An arginine on a loop of Arabidopsis thaliana EXORDIUM-like 6 (EXL6) meets two helices of a 96-residue minibinder, pairing with a glutamate from each. EXL6 is the target here, and every mutation is in the binder. Nothing was measured: all structures and outcomes are computed predictions.

Target sequence: REPPSQIPNGTLDLSLLWYGQFTPTQKERVHDFIESLNFDAKEGLDPKVSAWWKVVESYQERFEVKDIYRQKKSNRTVAPRIKVKVVRSYVDEKMKYGKELTMGNGEKLVETAIGNMSKVVPVVLLSAQVRAHGVGFCDGTCQHNALAKIKGQKEPRRYIMVSNPEVECPGECAWPFHTADKGPRGMTYQPASGEVGADALVIQLATGLADLATNPDLTKSLFKSETTPYNDDVKKNHESSSMYIVDPATKCTRVFGSGAFPGFTGRIRVDPITGGAFNSHGINHLKFLIPSIWDPKTKSCWTPM

Starting binder: SPEELKLQQLKDEILNLEQRIKELEELVRTAEELGDPELIKDAEHILEYLEKMIKELEEALKKLGVDPEVEEAKEKLEELKKRIEELRKKLEELKE

Co-folded model of the target and the binder:
């Protein structure tokens, strides 16, 4: 009798709030990525963006993933699909709360993204000029999964906030399209879309969506670590003996292919015509660079290549 | 055909491998100039990865049989393997 996740009937309805100014490429890239999560047609090249999403969906196979999930047994032998849809897109180019967001202002943006919709997941995307305080951006994360108390609702609402990957800490949040903060600094790539801020945004959104879908209640710890999977210098709890709690995509942050280590993406491809880096294929033959996610079946970061 | 698609995919991976080797050559040069042991370690890690990729690509090309384009790809990969062997030698010298 556990309550269902925020993904009723196998659909994840997103309400996007674009806070600040974004290019058309950034908006198109995010929408194309989201649609590519659902693209499971036999035609087209592999690996597909949807193959990555299937690893996320596999977390619904409770009890069959005993080393990570300790949940009630599911009668299913194959994980149900999670269809991802954008059901609302709201643009606040004038930045109602200014360029420096408090936690409280961020929660008000979440309320705006929700509006009157009872079953959406709000996603707040921050443009290059915006800094959000109190959420840990540039301190081990580039997206924020949290709960917000919404006026007039009994249950808190799950939301995702995605930092600006291009300006604030680009060596962490726009890598590999910017020189890394650690490791071999000459290992950078070009964004497949032609815009760093578009492709890096997809990377951070992908992490946020995967973490939300695999830990929808934010009450279940999947992993504990003394450090993050990719950064030994993160100081979350003053480096005490306490363990850090990480979600499955965050556990594999900055891993893009097999053989990855800090400052090195692992195995990825480069489009010989455009020079753009990618590891997966989406709709309309588009190419994406997406992060890894922990695969509990193999006990490793699942990489497209 | 599936074999033509696979061959094209392998040729693209070989081209990408060449780019990775060029970047490793630059990293090794930088490590030598600076005498930085952490860069030497990173270069060794990347080199091990590239040696594994060459091996996997060699095995994949073997499965495609005999064809002029397959032989051309094998020749290109052998050229890249020699560059990797030279990088291995240089890295061993830098470690002394």
């Amino acid at each position: 009798r556990e309550p269902p996740s925020q993904i009723p009937n196998g659909t994840l309805d997103l309400s996007l709030l674009w806070y600040g100014q974004f290019t058309p490429t950034q908006k198109e890239r995010v929408h194309d990525f989201i649609e590519s999560l659902n693209f499971d047609a036999k035609e087209g090249l592999d690996p597909k963006v949807s193959a990555w999403w299937k690893v996320v969906e596999s977390y619904q196979e409770r009890f069959e993933v005993k080393d990570i999930y300790r949940q009630k047994k599911s009668n299913r032998t194959v994980a149900p699909r999670i269809k991802v849809k954008v059901v609302r897109s709201y643009v606040d180019e004038k930045m109602k709360y200014g360029k420096e967001l408090t936690m409280g202002n961020g929660e008000k943006l979440v309320e705006t993204a929700i509006g009157n919709m009872s079953k959406v997941v709000p996603v707040v995307l921050l443009s290059a000029q915006v800094r959000a305080h109190g959420v840990g951006f540039c301190d081990g994360t580039c997206q924020h999964n949290a709960l917000a108390k919404i006026k007039g609702q009994k249950e808190p609402r799950r939301y995702i906030m995605v930092s600006n990957p291009e300006v604030e800490c680009p060596g962490e949040c726009a890598w590999p399209f910017h020189t890394a903060d650690k490791g071999p600094r000459g290992m950078t790539y070009q964004p497949a879309s032609g815009e760093v801020g578009a492709d890096a945004l997809v990377i951070q959104l992908a992490t946020g969506l995967a973490d939300l879908a695999t830990n929808p209640d934010l009450t279940k710890s999947l992993f504990k670590s003394e450090t993050t999977p990719y950064n030994d210098d993160v100081k979350k709890n003053h480096e005490s003996s306490s363990m850090y709690i990480v979600d499955p995509a965050t556990k594999c942050t900055r891993v893009f292919g097999s053989g990855a280590f800090p400052g090195f993406t692992g195995r990825i491809r480069v489009d010989p015509i455009t020079g753009g880096a990618f590891n997966s294929h989406g709709i309309n033959h588009l190419k994406f660079l997406i992060p890894s996610i922990w695969d509990p079946k193999t006990k490793s970061c699942w990489t497209p290549m | 055909s599936p074999e033509e698609l696979k061959l094209q995919q392998l040729k693209d991976e070989i081209l990408n491998l060449e780019q990775r080797i060029k970047e490793l050559e630059e990293l090794v040069r930088t490590a030598e100039e600076l005498g930085d042991p952490e860069l030497i370690k990173d270069a060794e890690h990347i080199l091990e990865y590239l040696e594994k990729m060459i091996k996997e690509l060699e095995e994949a090309l073997k499965k495609l049989g005999v064809d002029p384009e397959v032989e051309e790809a094998k020749e290109k990969l052998e050229e890249l393997k020699k560059r990797i062997e030279e990088l291995r030698k240089k890295l061993e010298e830098l470690k002394e």

Each candidate is built on and compared with the reference, the best design so far, beginning with this binder.

What effect does p.His45Leu have on affinity for the target?

Result: Predicted affinity decreases, and the reference stays. His45, on binder helix 2, rests against target Phe261. With leucine the binder cannot be placed reliably, suggesting that hydrophobicity alone is not enough here.

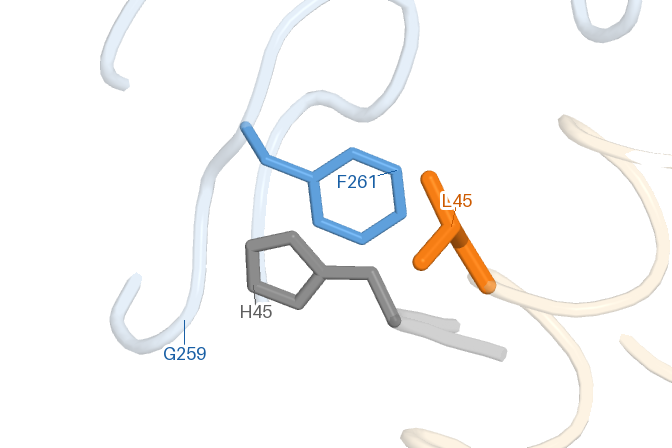
p.His45Leu with target Gly259 and Phe261; close-ups show the old side chain gray, the new one orange and target residues blue. Only one of the repeated predictions is pictured each time, with dashes for its possible hydrogen bonds; the text goes by what most predictions agree on, which may be fewer bonds.

Does p.Tyr49Asn push affinity up or down?

Result: Neither direction, by this prediction, so tyrosine stays. On helix 2, its ring lies against target Phe264 and Arg267. Asparagine keeps the Phe264 contact and hydrogen-bonds to the backbone of target Gly259, which may offset the lost ring.

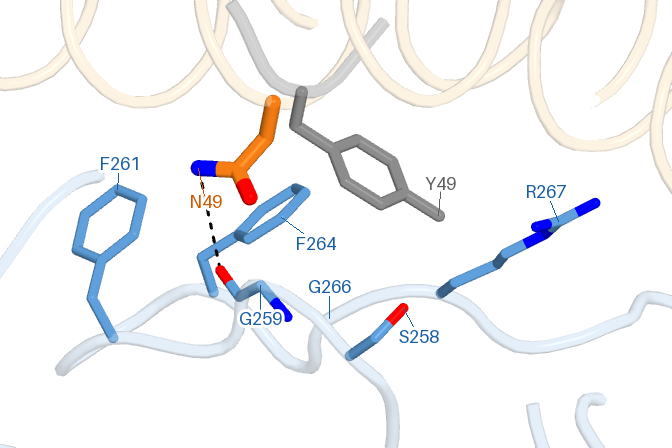
p.Tyr49Asn with target Gly259, Phe261, Phe264 and Arg267.

Could p.His45Arg weaken the interaction?

Result: Unlikely; it is predicted to strengthen it greatly, and becomes the reference. Arginine touches target Phe261 as histidine does, while binder Tyr49 gains contact with target Gly266. A long, positively charged side chain may suit the aromatic face of Phe261, though the contacts alone do not explain so large a gain.

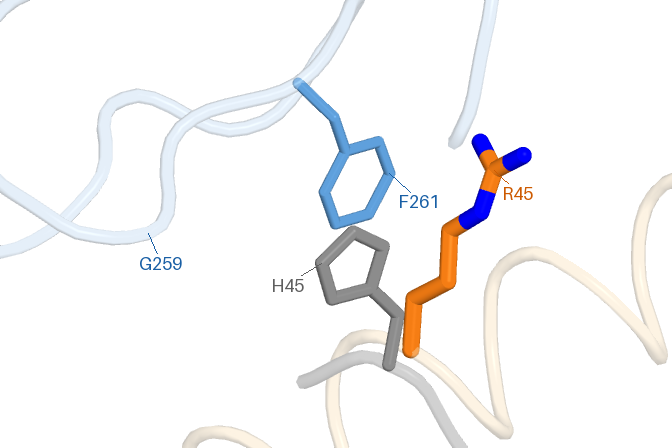
p.His45Arg with target Gly259 and Phe261.

Is the p.Met53Val candidate worth pursuing for binding?

Result: Not for binding, which is predicted to be about unchanged, so methionine stays. The shorter valine on helix 2 loses steady contact with target Arg267, and binder Asn16 loses its hydrogen bond to the backbone of target Ile268, at little apparent cost.

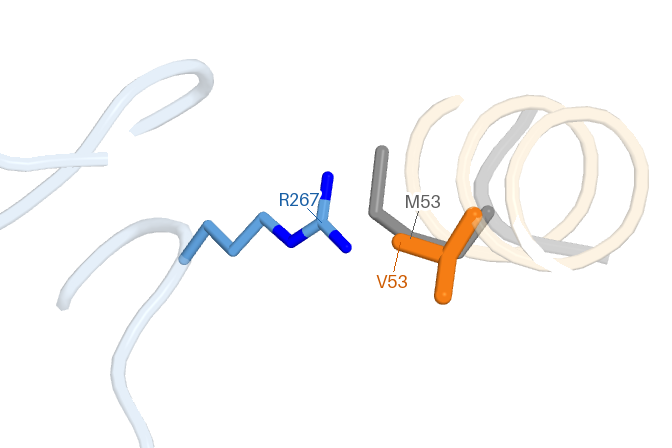
p.Met53Val with target Arg267.

Does p.Arg45Phe strengthen, weaken or preserve binding?

Result: Weakens it greatly, by the computed estimate, and arginine stays. Phenylalanine could in principle stack on target Phe261, arginine's partner, yet no dependable binding arrangement emerges. As with leucine, the missing polar character may matter.

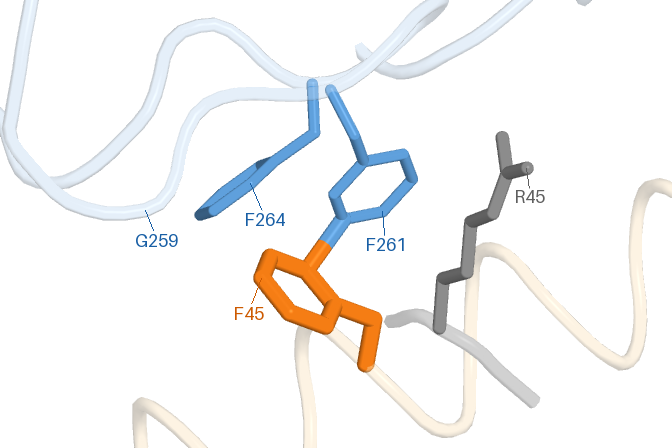
p.Arg45Phe with target Gly259, Phe261 and Phe264.

Is the candidate with p.Glu23Ile and p.Met53Phe a stronger binder?

Result: No, it is predicted to be far weaker and is set aside. In the reference, Glu23 on binder helix 1 touches target Met187, and binder Met53 touches target Arg267. With a branched side chain and a rigid ring in their places, the binder's position is uncertain. Either mutation could be responsible.

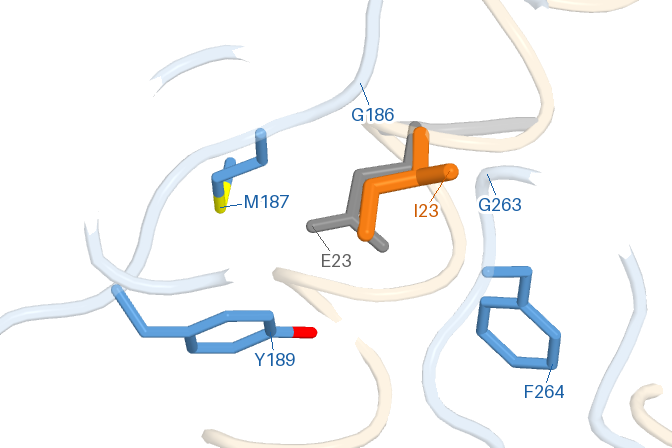
p.Glu23Ile, the old binder overlaid on the new pose, with target Met187, Tyr189 and Phe264.

How do p.Thr30Glu and p.Met53Leu together affect affinity?

Result: Predicted affinity increases, and both enter the reference. Leucine keeps methionine's contact with target Arg267, while position 30 on binder helix 1 has no consistent partner before or after. Binder Tyr49 loses its contact with target Gly266. These contacts leave the gain unexplained, and neither mutation can take sole credit.

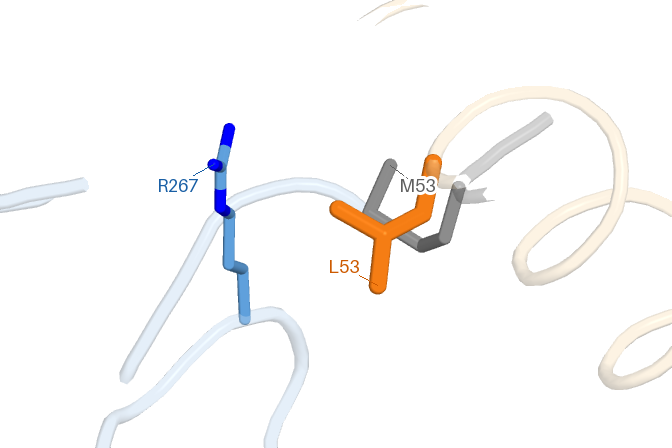
p.Met53Leu with target Arg267.

Which way does p.Leu53Arg move affinity?

Result: Sharply down, in the prediction, so leucine stays. Its contact with target Arg267 gives way to a complex with no settled arrangement. Repulsion between the two arginines is a plausible cause.

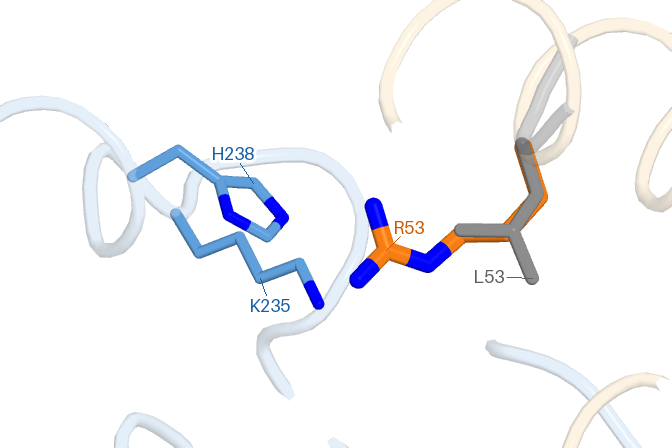
p.Leu53Arg, the old binder overlaid on the new pose, with target Lys235 and His238.

Could p.Glu13Asn, p.Arg20Val and p.Leu24Tyr weaken the interaction?

Result: Yes, they are expected to weaken it greatly, and the reference stands. On its helix 1, Glu13 forms salt bridges with target Arg267 and Arg269, Arg20 leans on target Tyr189, and Leu24 grazes target Met187. The candidate has no reliable placement. Losing the acid may be the cause, but this combination cannot isolate it.

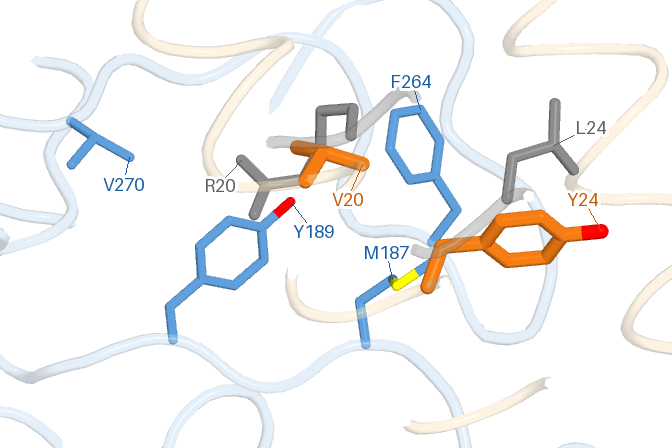
p.Arg20Val and p.Leu24Tyr with target Met187, Tyr189, Phe264 and Val270.

Is the candidate with p.Gln19Leu, p.Arg20Val and p.Glu23His worth pursuing?

Result: Yes, it is predicted to bind far better, and all three helix 1 mutations carry forward. Leucine reaches target Val270, whereas glutamine has no steady partner. Valine trades arginine's contact with target Tyr189 for Phe264, and histidine touches target Gly186 as well as Met187. Binder Asp12 also gains a salt bridge to target Arg269. Better hydrophobic matching may explain the joint gain, and valine at binder position 20 is evidently tolerated in this company.

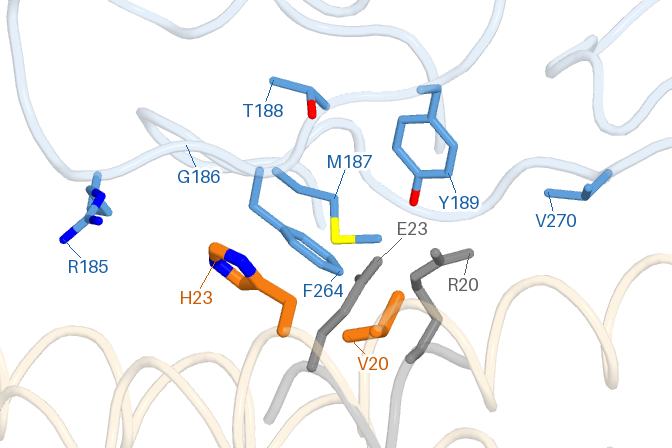
p.Glu23His and p.Arg20Val with target Gly186, Met187, Tyr189 and Phe264.

Do p.His23Trp, p.Arg45Ile and p.Glu56Trp strengthen, weaken or preserve binding?

Result: Weaken it greatly, by the computed estimate, and none is kept. They replace the histidine against target Gly186 and Met187, the arginine against target Phe261, and a helix 2 glutamate paired with target Arg267. No trustworthy complex emerges. Added bulk and lost charges could both contribute.

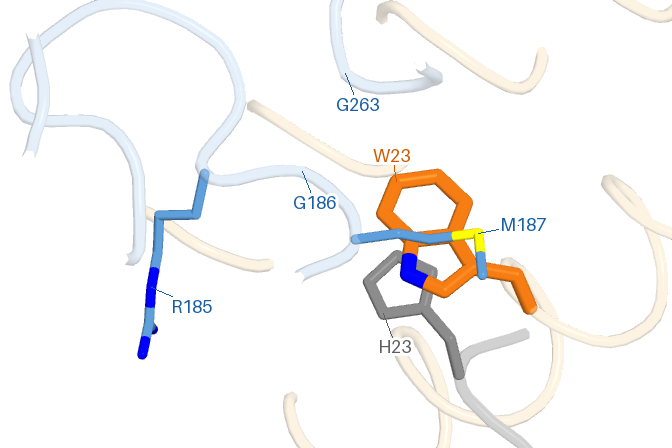
p.His23Trp with target Arg185, Gly186, Met187 and Gly263.

Do p.Leu15Phe, p.Arg45Leu and p.Leu53Glu make a stronger binder?

Result: No, a weaker one as modelled, so the reference holds. Phenylalanine on helix 1 adds target Asp271 to the existing Val270 and Pro272 contacts. Binder Leu45 still touches target Phe261, and binder Glu53 replaces packing against target Arg267 with a salt bridge. However, binder Asp12 loses its bridge to target Arg269. That loss or the removal of binder Arg45 may outweigh the new contacts.

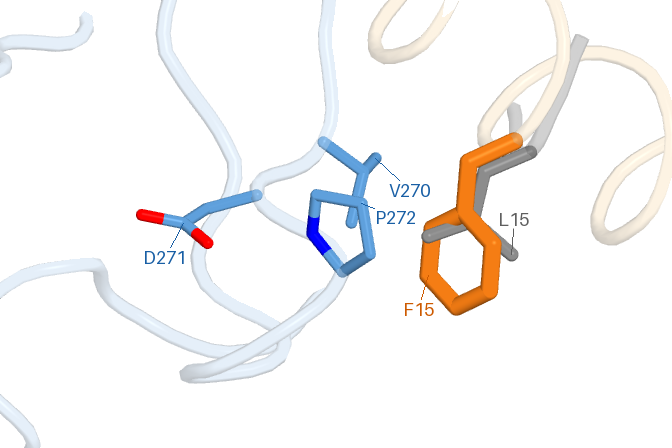
p.Leu15Phe with target Val270, Asp271 and Pro272.

What effect do p.Asp12Glu, p.Leu15Tyr and p.Tyr49Phe have on affinity?

Result: Predicted affinity increases slightly, and all three join the reference. The longer acid on helix 1 reaches target Phe278 and shifts its salt bridge from target Arg269 to Lys287, while binder Glu13 pairs with target Arg269. Tyrosine keeps leucine's contacts with target Val270 and Pro272, and phenylalanine touches target Gly266 and Arg267 besides Phe264. The fuller charge pairing may help, though no mutation is tested alone.

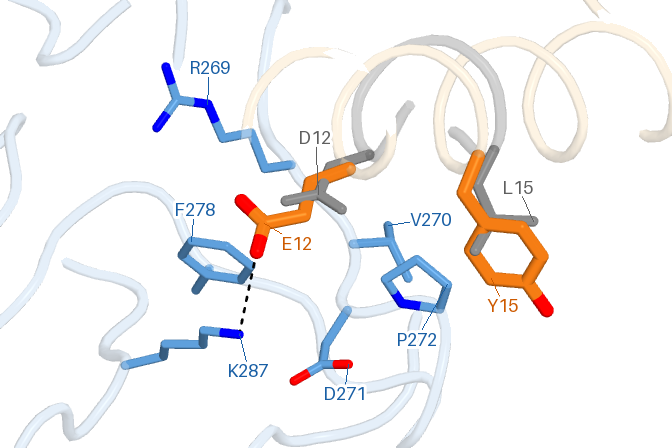
p.Asp12Glu and p.Leu15Tyr with target Arg269, Val270, Pro272, Phe278 and Lys287.

Does p.Glu12Lys push affinity up or down?

Result: Far down, as computed, and glutamate stays. The acid lies against target Arg269 and pairs with target Lys287, whereas lysine leaves the binder without a clear placement. The reversed charge is probably repelled by this basic patch.

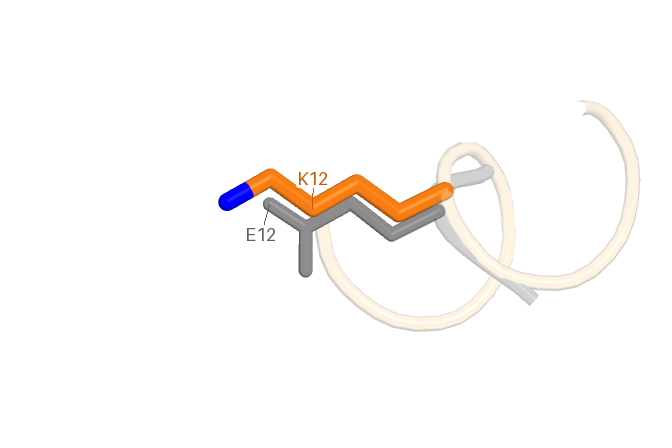
p.Glu12Lys, with the old binder overlaid on the new pose.

Could p.Glu13Trp, p.Arg45Val and p.Phe49Val weaken the interaction?

Result: Yes, a large weakening is predicted, and the reference is unchanged. The candidate gives up the acid bridging target Arg267 and Arg269, the arginine on target Phe261 and the ring against target Phe264. Its own contacts are too uncertain to read, so the loss cannot be apportioned.

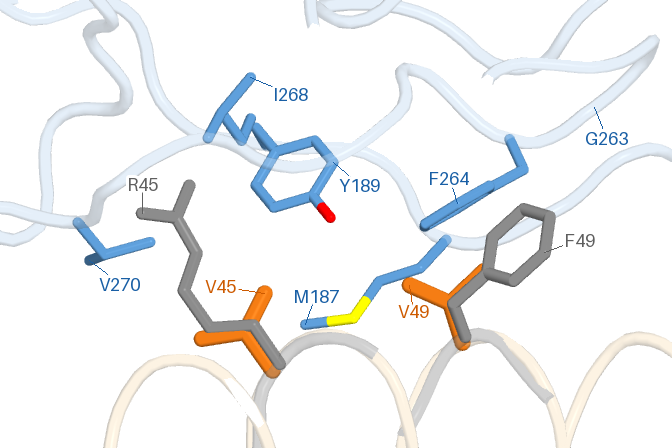
p.Phe49Val and p.Arg45Val, the old binder overlaid on the new pose, with target Met187, Tyr189, Phe264 and Val270.

Is the p.Glu13Gln candidate worth pursuing for binding?

Result: No, it is predicted to bind far worse, so glutamate stays. Glutamine is similar in size but cannot form the salt bridges to target Arg267 and Arg269, and the binder no longer docks convincingly. This points to the charge itself as important.

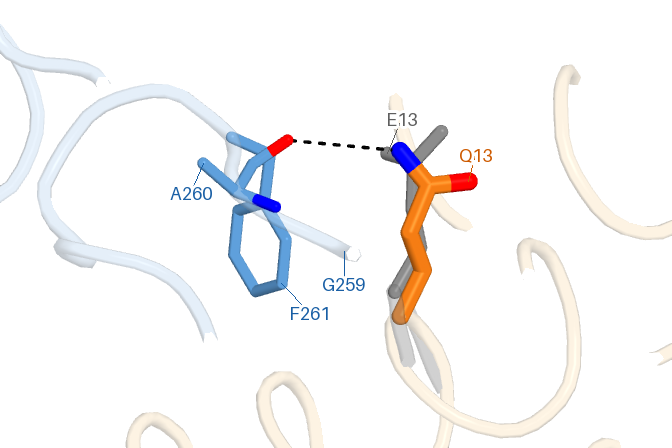
p.Glu13Gln, the old binder overlaid on the new pose, with target Gly259, Ala260 and Phe261.

The best design overall carries p.Asp12Glu, p.Leu15Tyr, p.Gln19Leu, p.Arg20Val, p.Glu23His, p.Thr30Glu, p.His45Arg, p.Tyr49Phe and p.Met53Leu. Its interface is confidently modelled, and it is predicted to bind far better than the start.

Final binder: SPEELKLQQLKEEIYNLELVIKHLEELVREAEELGDPELIKDAERILEFLEKLIKELEEALKKLGVDPEVEEAKEKLEELKKRIEELRKKLEELKE

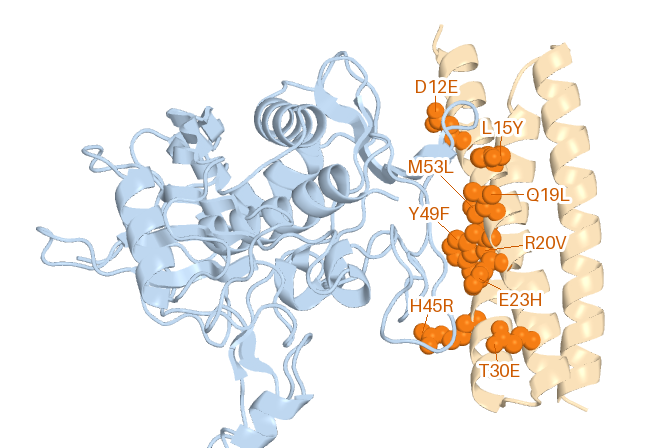
The whole final complex, with the target pale blue, the binder pale orange and side chains that differ from the start as orange spheres.

What does this target want from a binder?

The predictions favor acids at binder positions 12, 13 and 56, facing the basic patch of target Arg267, Arg269 and Lys287. On helix 2, they favor arginine at 45 against target Phe261, the only large gain traced to a single mutation. Binder Ile46 and Phe49 cover target Phe264, and binder Leu53 lies along target Arg267, although asparagine at 49 and valine at 53 are tolerated in earlier references.

On helix 1, they favor Leu19, Val20 and His23 as a group, facing target Val270, Phe264 and Met187. In the final model, binder Gln9 and Asn16 also hydrogen-bond to the target backbone, and binder Glu30 pairs with target Arg185, though their separate contributions are untested.

The predictions argue against a positive charge at binder position 12 or 53, loss of the negative charge at 13, and a purely hydrophobic side chain at 45.